# Reading a nanobody interface against a STAS domain protein

The target is a STAS domain-containing protein from Acidihalobacter, possibly just one domain of it.

Target sequence: MSAFLVRRDADGILHLQGELVARDLPGFLECLAAELQADVMGNITLDLAELDLLDATAVIGLLERLRGLADSGRTVVVRHAPQNLAHSLYRVGALSHPGLQLVEPREEEPYG

The binder is a nanobody of 126 residues, numbered sequentially along the chain rather than by an antibody scheme.

Starting design: QVQLQESGGGLVQAGGSLTLSCAVSGLTFSYYDFGWFRQAPGKEREFVAAINWDDGSTYYTDSVKGRFTISRDNAKNTVFLQMNSLKPEDTAVYYCAAWFFGFRLGPPSESDVDYWGQGTQVTVSS

The predicted pose of the binder on its target:
Amino acid sequence: MSAFLVRRDADGILHLQGELVARDLPGFLECLAAELQADVMGNITLDLAELDLLDATAVIGLLERLRGLADSGRTVVVRHAPQNLAHSLYRVGALSHPGLQLVEPREEEPYG
Amino acid sequence: QVQLQESGGGLVQAGGSLTLSCAVSGLTFSYYDFGWFRQAPGKEREFVAAINWDDGSTYYTDSVKGRFTISRDNAKNTVFLQMNSLKPEDTAVYYCAAWFFGFRLGPPSESDVDYWGQGTQVTVSS
Repeated sequence: MSAFLVRRDADGILHLQGELVARDLPGFLECLAAELQADVMGNITLDLAELDLLDATAVIGLLERLRGLADSGRTVVVRHAPQNLAHSLYRVGALSHPGLQLVEPREEEPYG
Repeated sequence: QVQLQESGGGLVQAGGSLTLSCAVSGLTFSYYDFGWFRQAPGKEREFVAAINWDDGSTYYTDSVKGRFTISRDNAKNTVFLQMNSLKPEDTAVYYCAAWFFGFRLGPPSESDVDYWGQGTQVTVSS
């Protein structure tokens, strides 16, 4: 009964999928960290088109991980971020970091 | 533990003024917005005013615009509601509220609020 999936495609893009709540966050971040350790020097492209973040802890936790990756000097591109994450990144000033970019964030998303 | 403690309520004559205070503790402020709701006897709790902690932007329900002012003091972790030109219809229990801003782009509904104070009574006599 997995609430999430982290899957790397043939182009190296990490697809993050599922409906994430607070209790799922530690396992989710561990899976993400494991995939990222396979290429510690490369740019990171994440596709969130099928990821829904259902509580504040899930949003904040992923947000803080993204900031940490950019602060460590990696370029992080986040595609199709759900609106609550994209909005939160904007509100905390995370998008001023040149290593963190949003591409085509989801607009007017249905709530779950 | 998160605590929101209101003070400043009381009895005041119509046309008078009151200042409500809400002392906030136990919360990481950078992810939350703050505000006030009120509940008149026999009615549902309704939004009154909000302030974005980061940039200080404010929002008001129409019935209080021009009369109420929400503000904050970051050094004291306190949110204020200055209420001027009070009317009998402002009589209510006023609640301080905090919510994670990621789930709402505009004023929150009651169900969006993560933390409530215990409320302070404001009574405006005619």

The starting design sits against a largely helical surface. Its CDR3 loop lays F100, F101, F103 and L105 across the target, while Y31 in CDR1 meets target I60, L63, E64 and V92. Binder D33 and D54 form salt bridges with target R91.

Every structure and binding outcome here is a computed estimate, and none has been measured.

## F to S at position 100

In CDR3, F100 rests against target A56, V59 and I60. What is the call on serine here: keep, cut or indifferent? Cut, as predicted binding becomes far worse.

The variant has no reliable modelled placement. A small polar side chain probably cannot cover the hydrophobic patch that the ring covers.

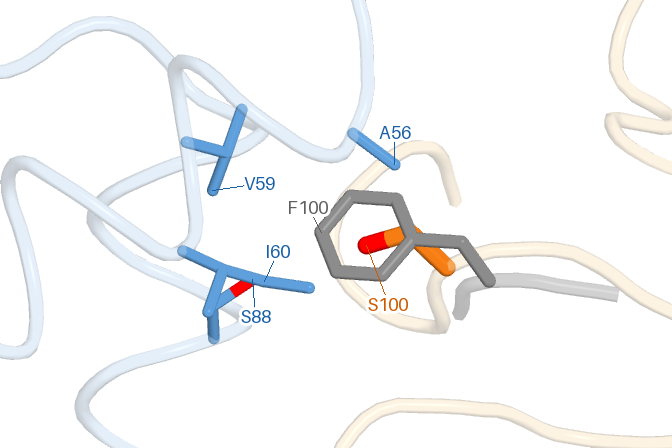
F to S at position 100 beside target A56, V59, I60 and S88, with the old side chain gray, the new one orange and target residues blue. The close-ups each come from a single predicted structure, whose polar contacts are dashed; the text goes by what most predictions agree on, which may be fewer bonds.

## F to L at position 101

Next along the loop, F101 touches target S88 and R91, and its backbone hydrogen-bonds to H87. Does a leucine variant lose or gain affinity relative to the running best? It is predicted to lose affinity.

L101 still meets S88 and R91, but its backbone bond moves to R91, and binder F103 loses touch with target L54. The shorter, branched side chain may fit less comfortably and shift the loop.

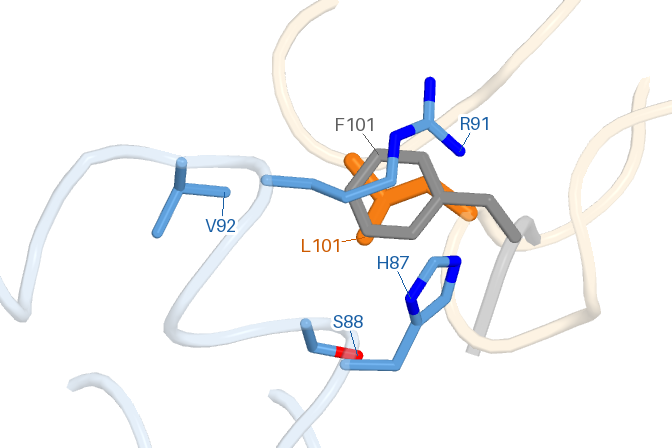
F to L at position 101, with target H87, S88, R91 and V92.

## F to N at position 103

F103, also in CDR3, lies against target L54, D55, A56 and N84. With asparagine in its place, how well does the nanobody bind? Probably better than before, by the prediction, so this variant becomes the running best.

N103 only grazes target H87, but its neighbors rearrange. Binder F101 reaches target V92, L105 reaches Y90, and the backbone bond to H87 passes from F101 to G102. Binder Y31 gives up L63 and V92. Removing the bulky ring may let the loop settle better against the helix carrying H87, outweighing the lost contacts.

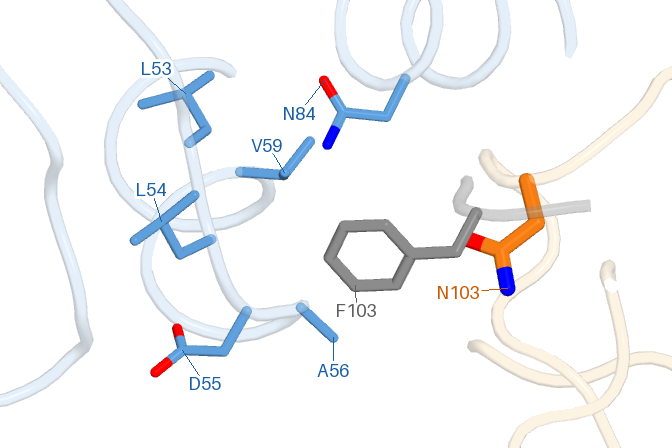
F to N at position 103, with target L53, L54, D55, A56, V59 and N84.

## D to K at position 54

Binder D54, in CDR2, makes a salt bridge with target R91. Does the nanobody bind better with lysine there? No, it is predicted to bind far worse.

No convincing arrangement of the complex emerges. The edit removes a negative partner for the arginine and brings in a positive charge, which likely repels it.

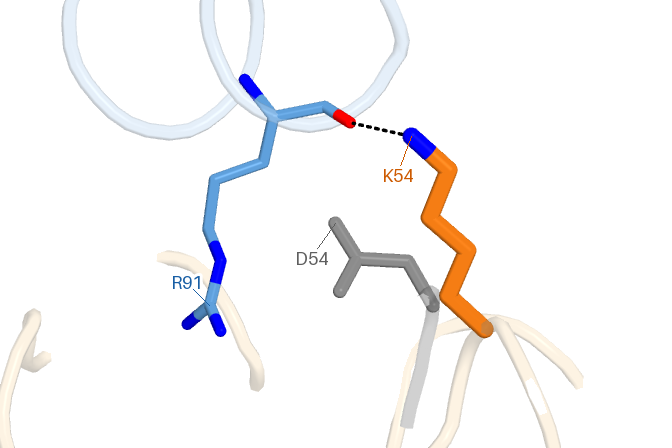
D to K at position 54, with target R91.

## G to L at position 102

G102 in CDR3 has no side chain and hydrogen-bonds to target H87 through its backbone. If the leucine variant were made, would it lose grip? Yes, its predicted grip loosens sharply.

Its position on the target becomes uncertain. Glycine allows close approaches and backbone angles that other residues find difficult, and the loop may need either here.

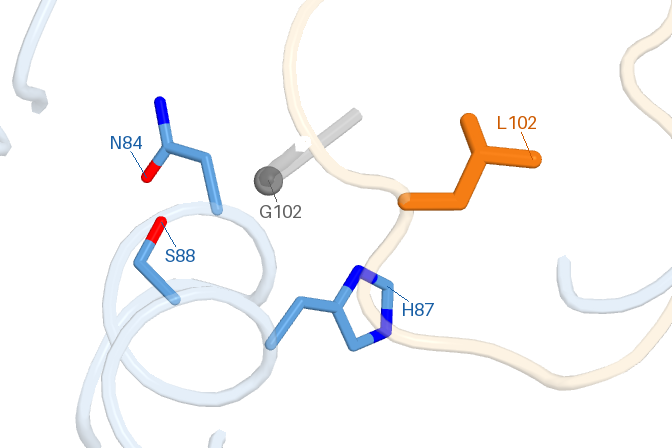
G to L at position 102, laid onto the earlier design's pose, with target N84, H87 and S88.

## G to D at position 102

Aspartate is smaller than leucine and carries a charge. As a replacement for G102, the backbone partner of target H87, is it a keep, a cut or indifferent? A cut, with much worse binding expected.

Again the modelled nanobody finds no dependable seat. A similar result from such different chemistry suggests that the trouble lies in having a side chain at all.

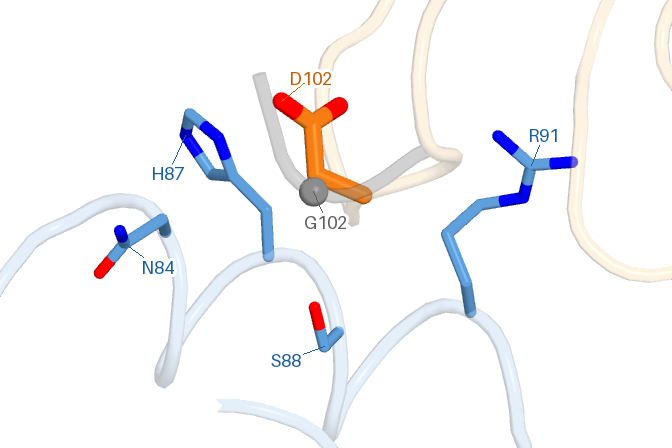
G to D at position 102, laid onto the earlier design's pose, with target N84, H87, S88 and R91.

## L to V at position 105

In the running best, CDR3 residue L105 leans on target H87, Y90 and R91. Would valine bring a loss or a gain in affinity? The prediction is a loss.

V105 reaches only H87, and the backbone bond to that histidine slips from binder G102 back to F101. Valine is hydrophobic too, but seems too short to span the same surface.

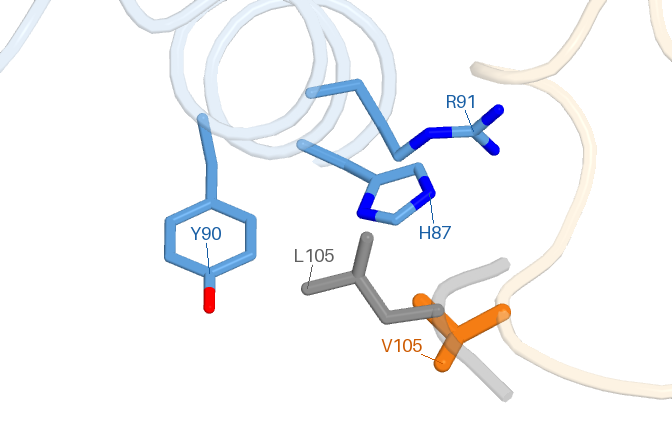
L to V at position 105, with target H87, Y90 and R91.

## D to S at position 54

This edit replaces binder D54, salt-bridged to target R91, with a small neutral residue. How well does the serine variant bind? Much less well than before, according to the prediction.

S54 makes no lasting contact. Binder N52 also loses R91, G102 loses its bond to H87 and L105 loses Y90, though Y31 picks up V92. Serine brings no repulsion, so the missing negative charge is a likely cause for both variants at this position.

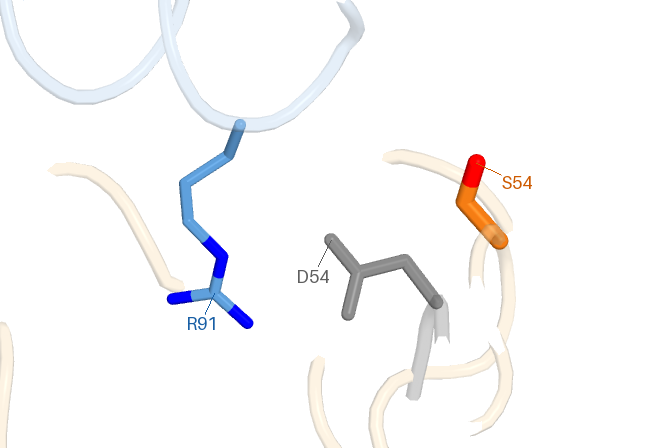
D to S at position 54, with target R91.

## Y to F at position 31

Y31 in CDR1 now rests against target I60, and phenylalanine keeps its ring while dropping the hydroxyl. Is binding better with this edit? No, computed binding is worse.

F31 keeps I60 and adds V92, so the hydrophobic contacts do not explain the decline. The hydroxyl may matter, given that Y31 hydrogen-bonds to target E64 in the starting design.

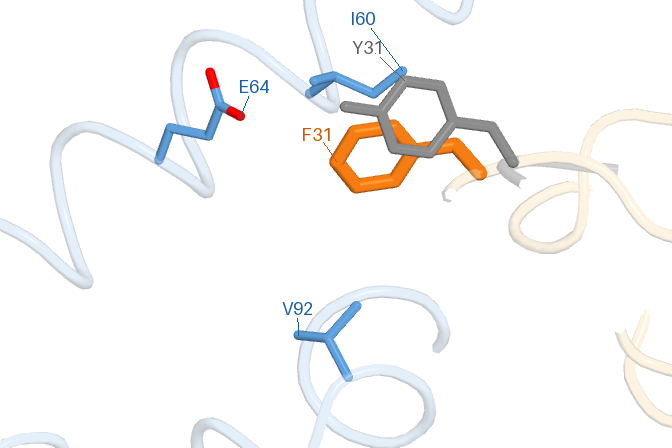
Y to F at position 31, with target I60, E64 and V92.

## R to F at position 104

R104 in CDR3 only brushes target H87. Would a phenylalanine here loosen the nanobody's grip? Yes, a looser grip is predicted.

F104 is just as marginal a contact. Next door, however, binder L105 comes away from H87, Y90 and R91, while Y31 gains V92. Position 104 may matter mostly for how it sets up its neighbor.

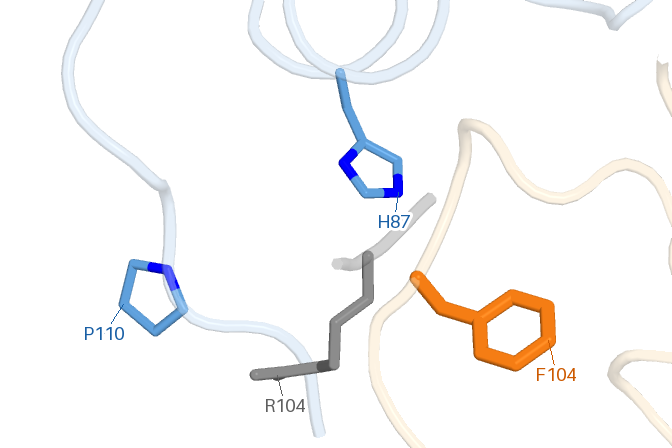
R to F at position 104, with target H87 and P110.

## G to Q at position 102

Glutamine puts a flexible, neutral, polar side chain on G102, whose backbone bonds to target H87. Keep, cut or indifferent? Cut, because modelled binding falls a long way.

The complex cannot be placed with confidence. Side-chain flexibility apparently does not make up for the room or backbone freedom that glycine provides.

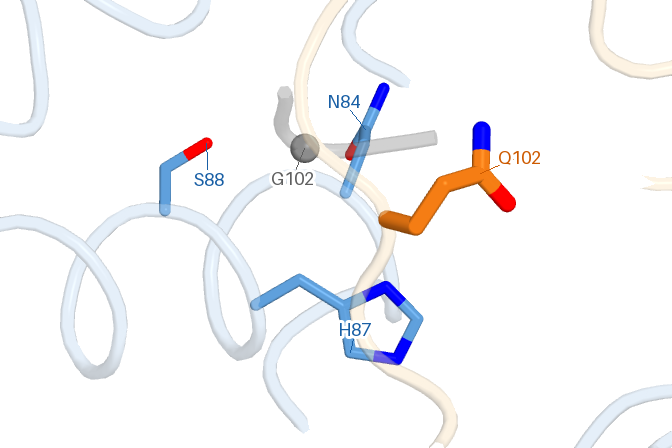
G to Q at position 102, laid onto the earlier design's pose, with target N84, H87 and S88.

## N to S at position 52

N52 in CDR2 sits against target R91. Compared with the running best, does a serine variant gain affinity or lose it? It is expected to lose affinity.

S52 hardly reaches R91, and binder D54 loses its salt bridge. Binder W53 now touches R91 and V92, and the F101 backbone bonds to R91, but these do not seem to compensate. Asparagine may help hold CDR2 so that the aspartate meets the arginine.

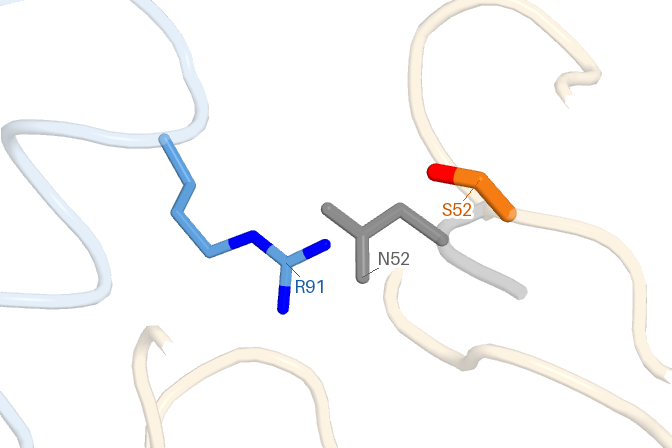
N to S at position 52, with target R91.

## W to Q at position 53

Binder W53, in CDR2, has only glancing contact with target R91. After a change to glutamine, how well does the design bind? Probably less well, the prediction says.

Q53 is similarly peripheral, while binder D54 adds close contact with R91 and the F101 backbone bonds to it. The contacts do not account for the result, though the tryptophan might support the loop's shape.

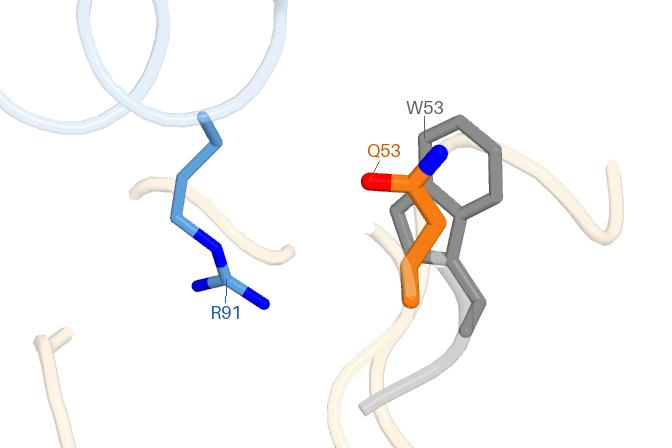
W to Q at position 53, with target R91.

## L to A at position 105

Alanine trims L105, which touches target H87, Y90 and R91, down to a methyl group. Does the nanobody bind better this way? No, its predicted binding is worse.

A105 has no consistent contact with the target. Binder F101 loses V92 and takes over the H87 backbone bond from G102. As with valine, a shorter side chain seems to leave the loop less well seated.

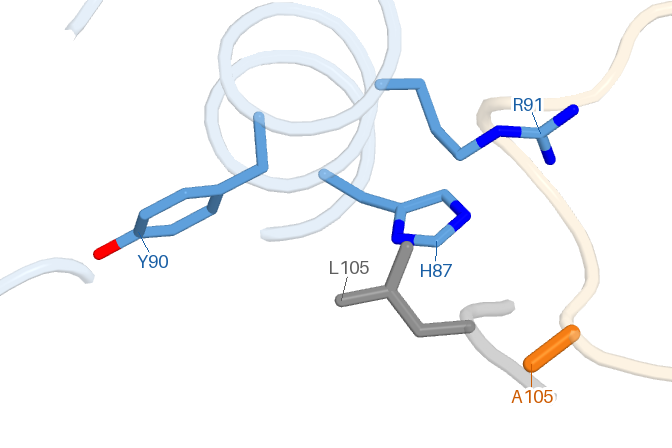
L to A at position 105, with target H87, Y90 and R91.

## D to G at position 33

From CDR1, D33 forms a salt bridge with target R91. Would a glycine variant lose its hold? Yes, the computed hold weakens greatly.

No trustworthy bound arrangement appears. Together with the edits at binder position 54, this suggests that R91 needs both aspartates, although glycine may also make CDR1 floppier.

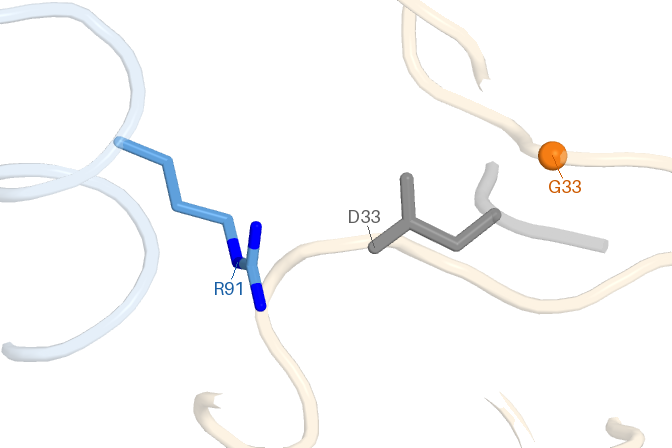
D to G at position 33, with target R91.

## Y to M at position 31

Here Y31, lying against target I60, trades its ring for a flexible hydrophobic chain. Is methionine one to keep, one to cut, or neither? One to cut, as predicted binding is far worse.

M31 touches I60 and V92, just as phenylalanine does, so the contacts alone do not explain the larger drop. Both the rigid ring and the hydroxyl of tyrosine plausibly contribute.

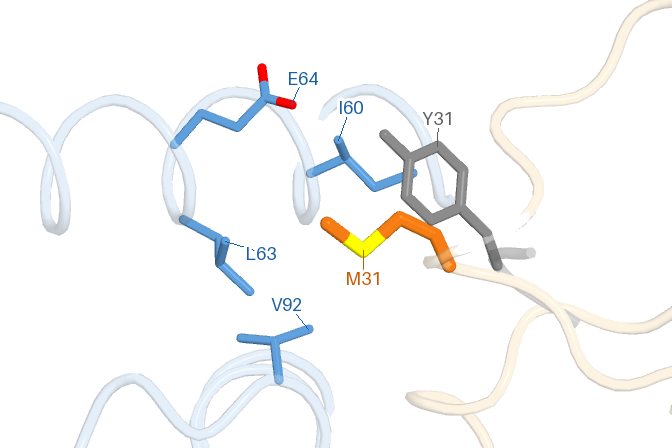
Y to M at position 31, with target I60, L63, E64 and V92.

## F to M at position 101

In the running best, F101 contacts target S88, R91 and V92. Does methionine lose or gain affinity here? It gains predicted affinity, and the variant becomes the running best, carrying N103 with it.

M101 keeps those contacts and adds a backbone hydrogen bond to R91, while binder N52 loses touch with that arginine. The leucine variant has this bond too, so it is unlikely to be the whole reason. A long, unbranched side chain may fit the site better, although leucine was tried with F103 still present.

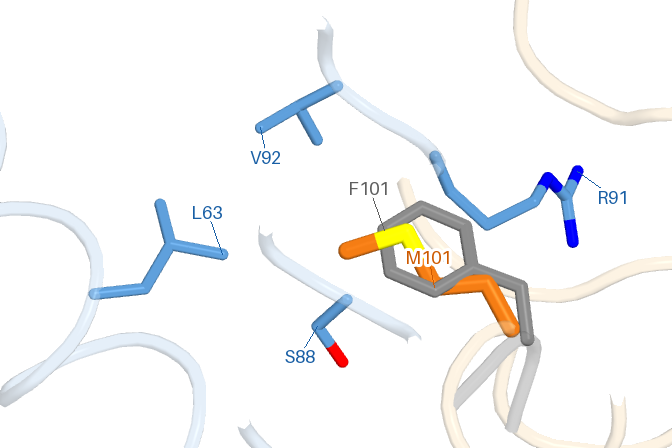
F to M at position 101, with target L63, S88, R91 and V92.

## G to S at position 102

With M101 beside it, G102 still bonds to target H87 through its backbone. How well does the nanobody bind with serine in its place? The prediction is far less well than before.

S102 touches target N84 and H87, but the backbone bond is gone. Binder L105 loses Y90, while Y31 and W53 gain V92. Even a small side chain appears to disturb the loop, consistent with leucine, aspartate and glutamine here.

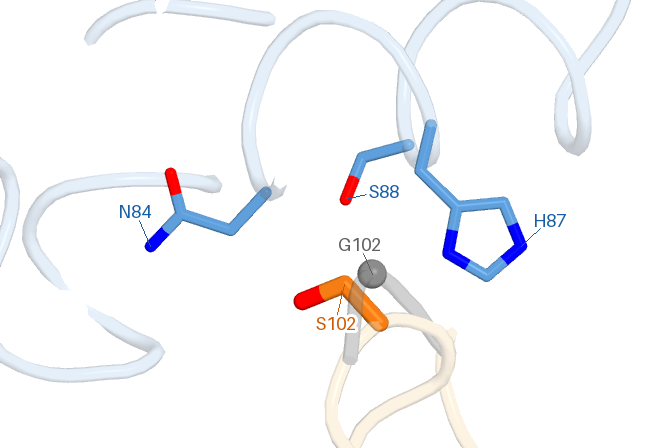
G to S at position 102, with target N84, H87 and S88.

## The best design and what this target wants

The best design carries F to N at position 103 and F to M at position 101. It is predicted to bind far better than the start, with moderate confidence in the modelled interface.

Final design: QVQLQESGGGLVQAGGSLTLSCAVSGLTFSYYDFGWFRQAPGKEREFVAAINWDDGSTYYTDSVKGRFTISRDNAKNTVFLQMNSLKPEDTAVYYCAAWFMGNRLGPPSESDVDYWGQGTQVTVSS

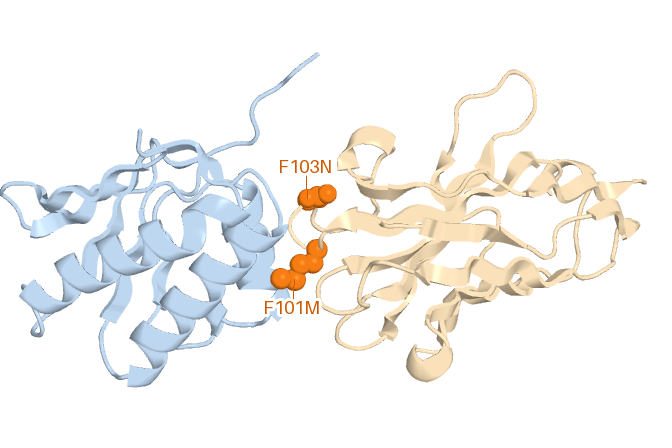
The whole final complex, with the target pale blue, the binder pale orange and the side chains that differ from the start as orange spheres.

The predictions favor a binder organized around target R91, with aspartates at binder positions 33 and 54 supplying salt bridges. They also favor a large hydrophobic side chain, here F100, over target A56, V59 and I60, and tyrosine at position 31, where it touches I60 and hydrogen-bonds to E64.

Further along CDR3, they prefer flexible methionine at 101 against target S88, R91 and V92, glycine at 102 for the backbone bond to H87, and leucine at 105 to reach H87, Y90 and R91. At 103, polar asparagine does better than phenylalanine despite touching less.

The predictions argue against removing either aspartate, putting serine at 100, adding a side chain at 102, shortening 105 or replacing the tyrosine at 31. They also suggest care with binder N52, W53 and R104, where the edits tried lower predicted binding even though these residues make little direct contact.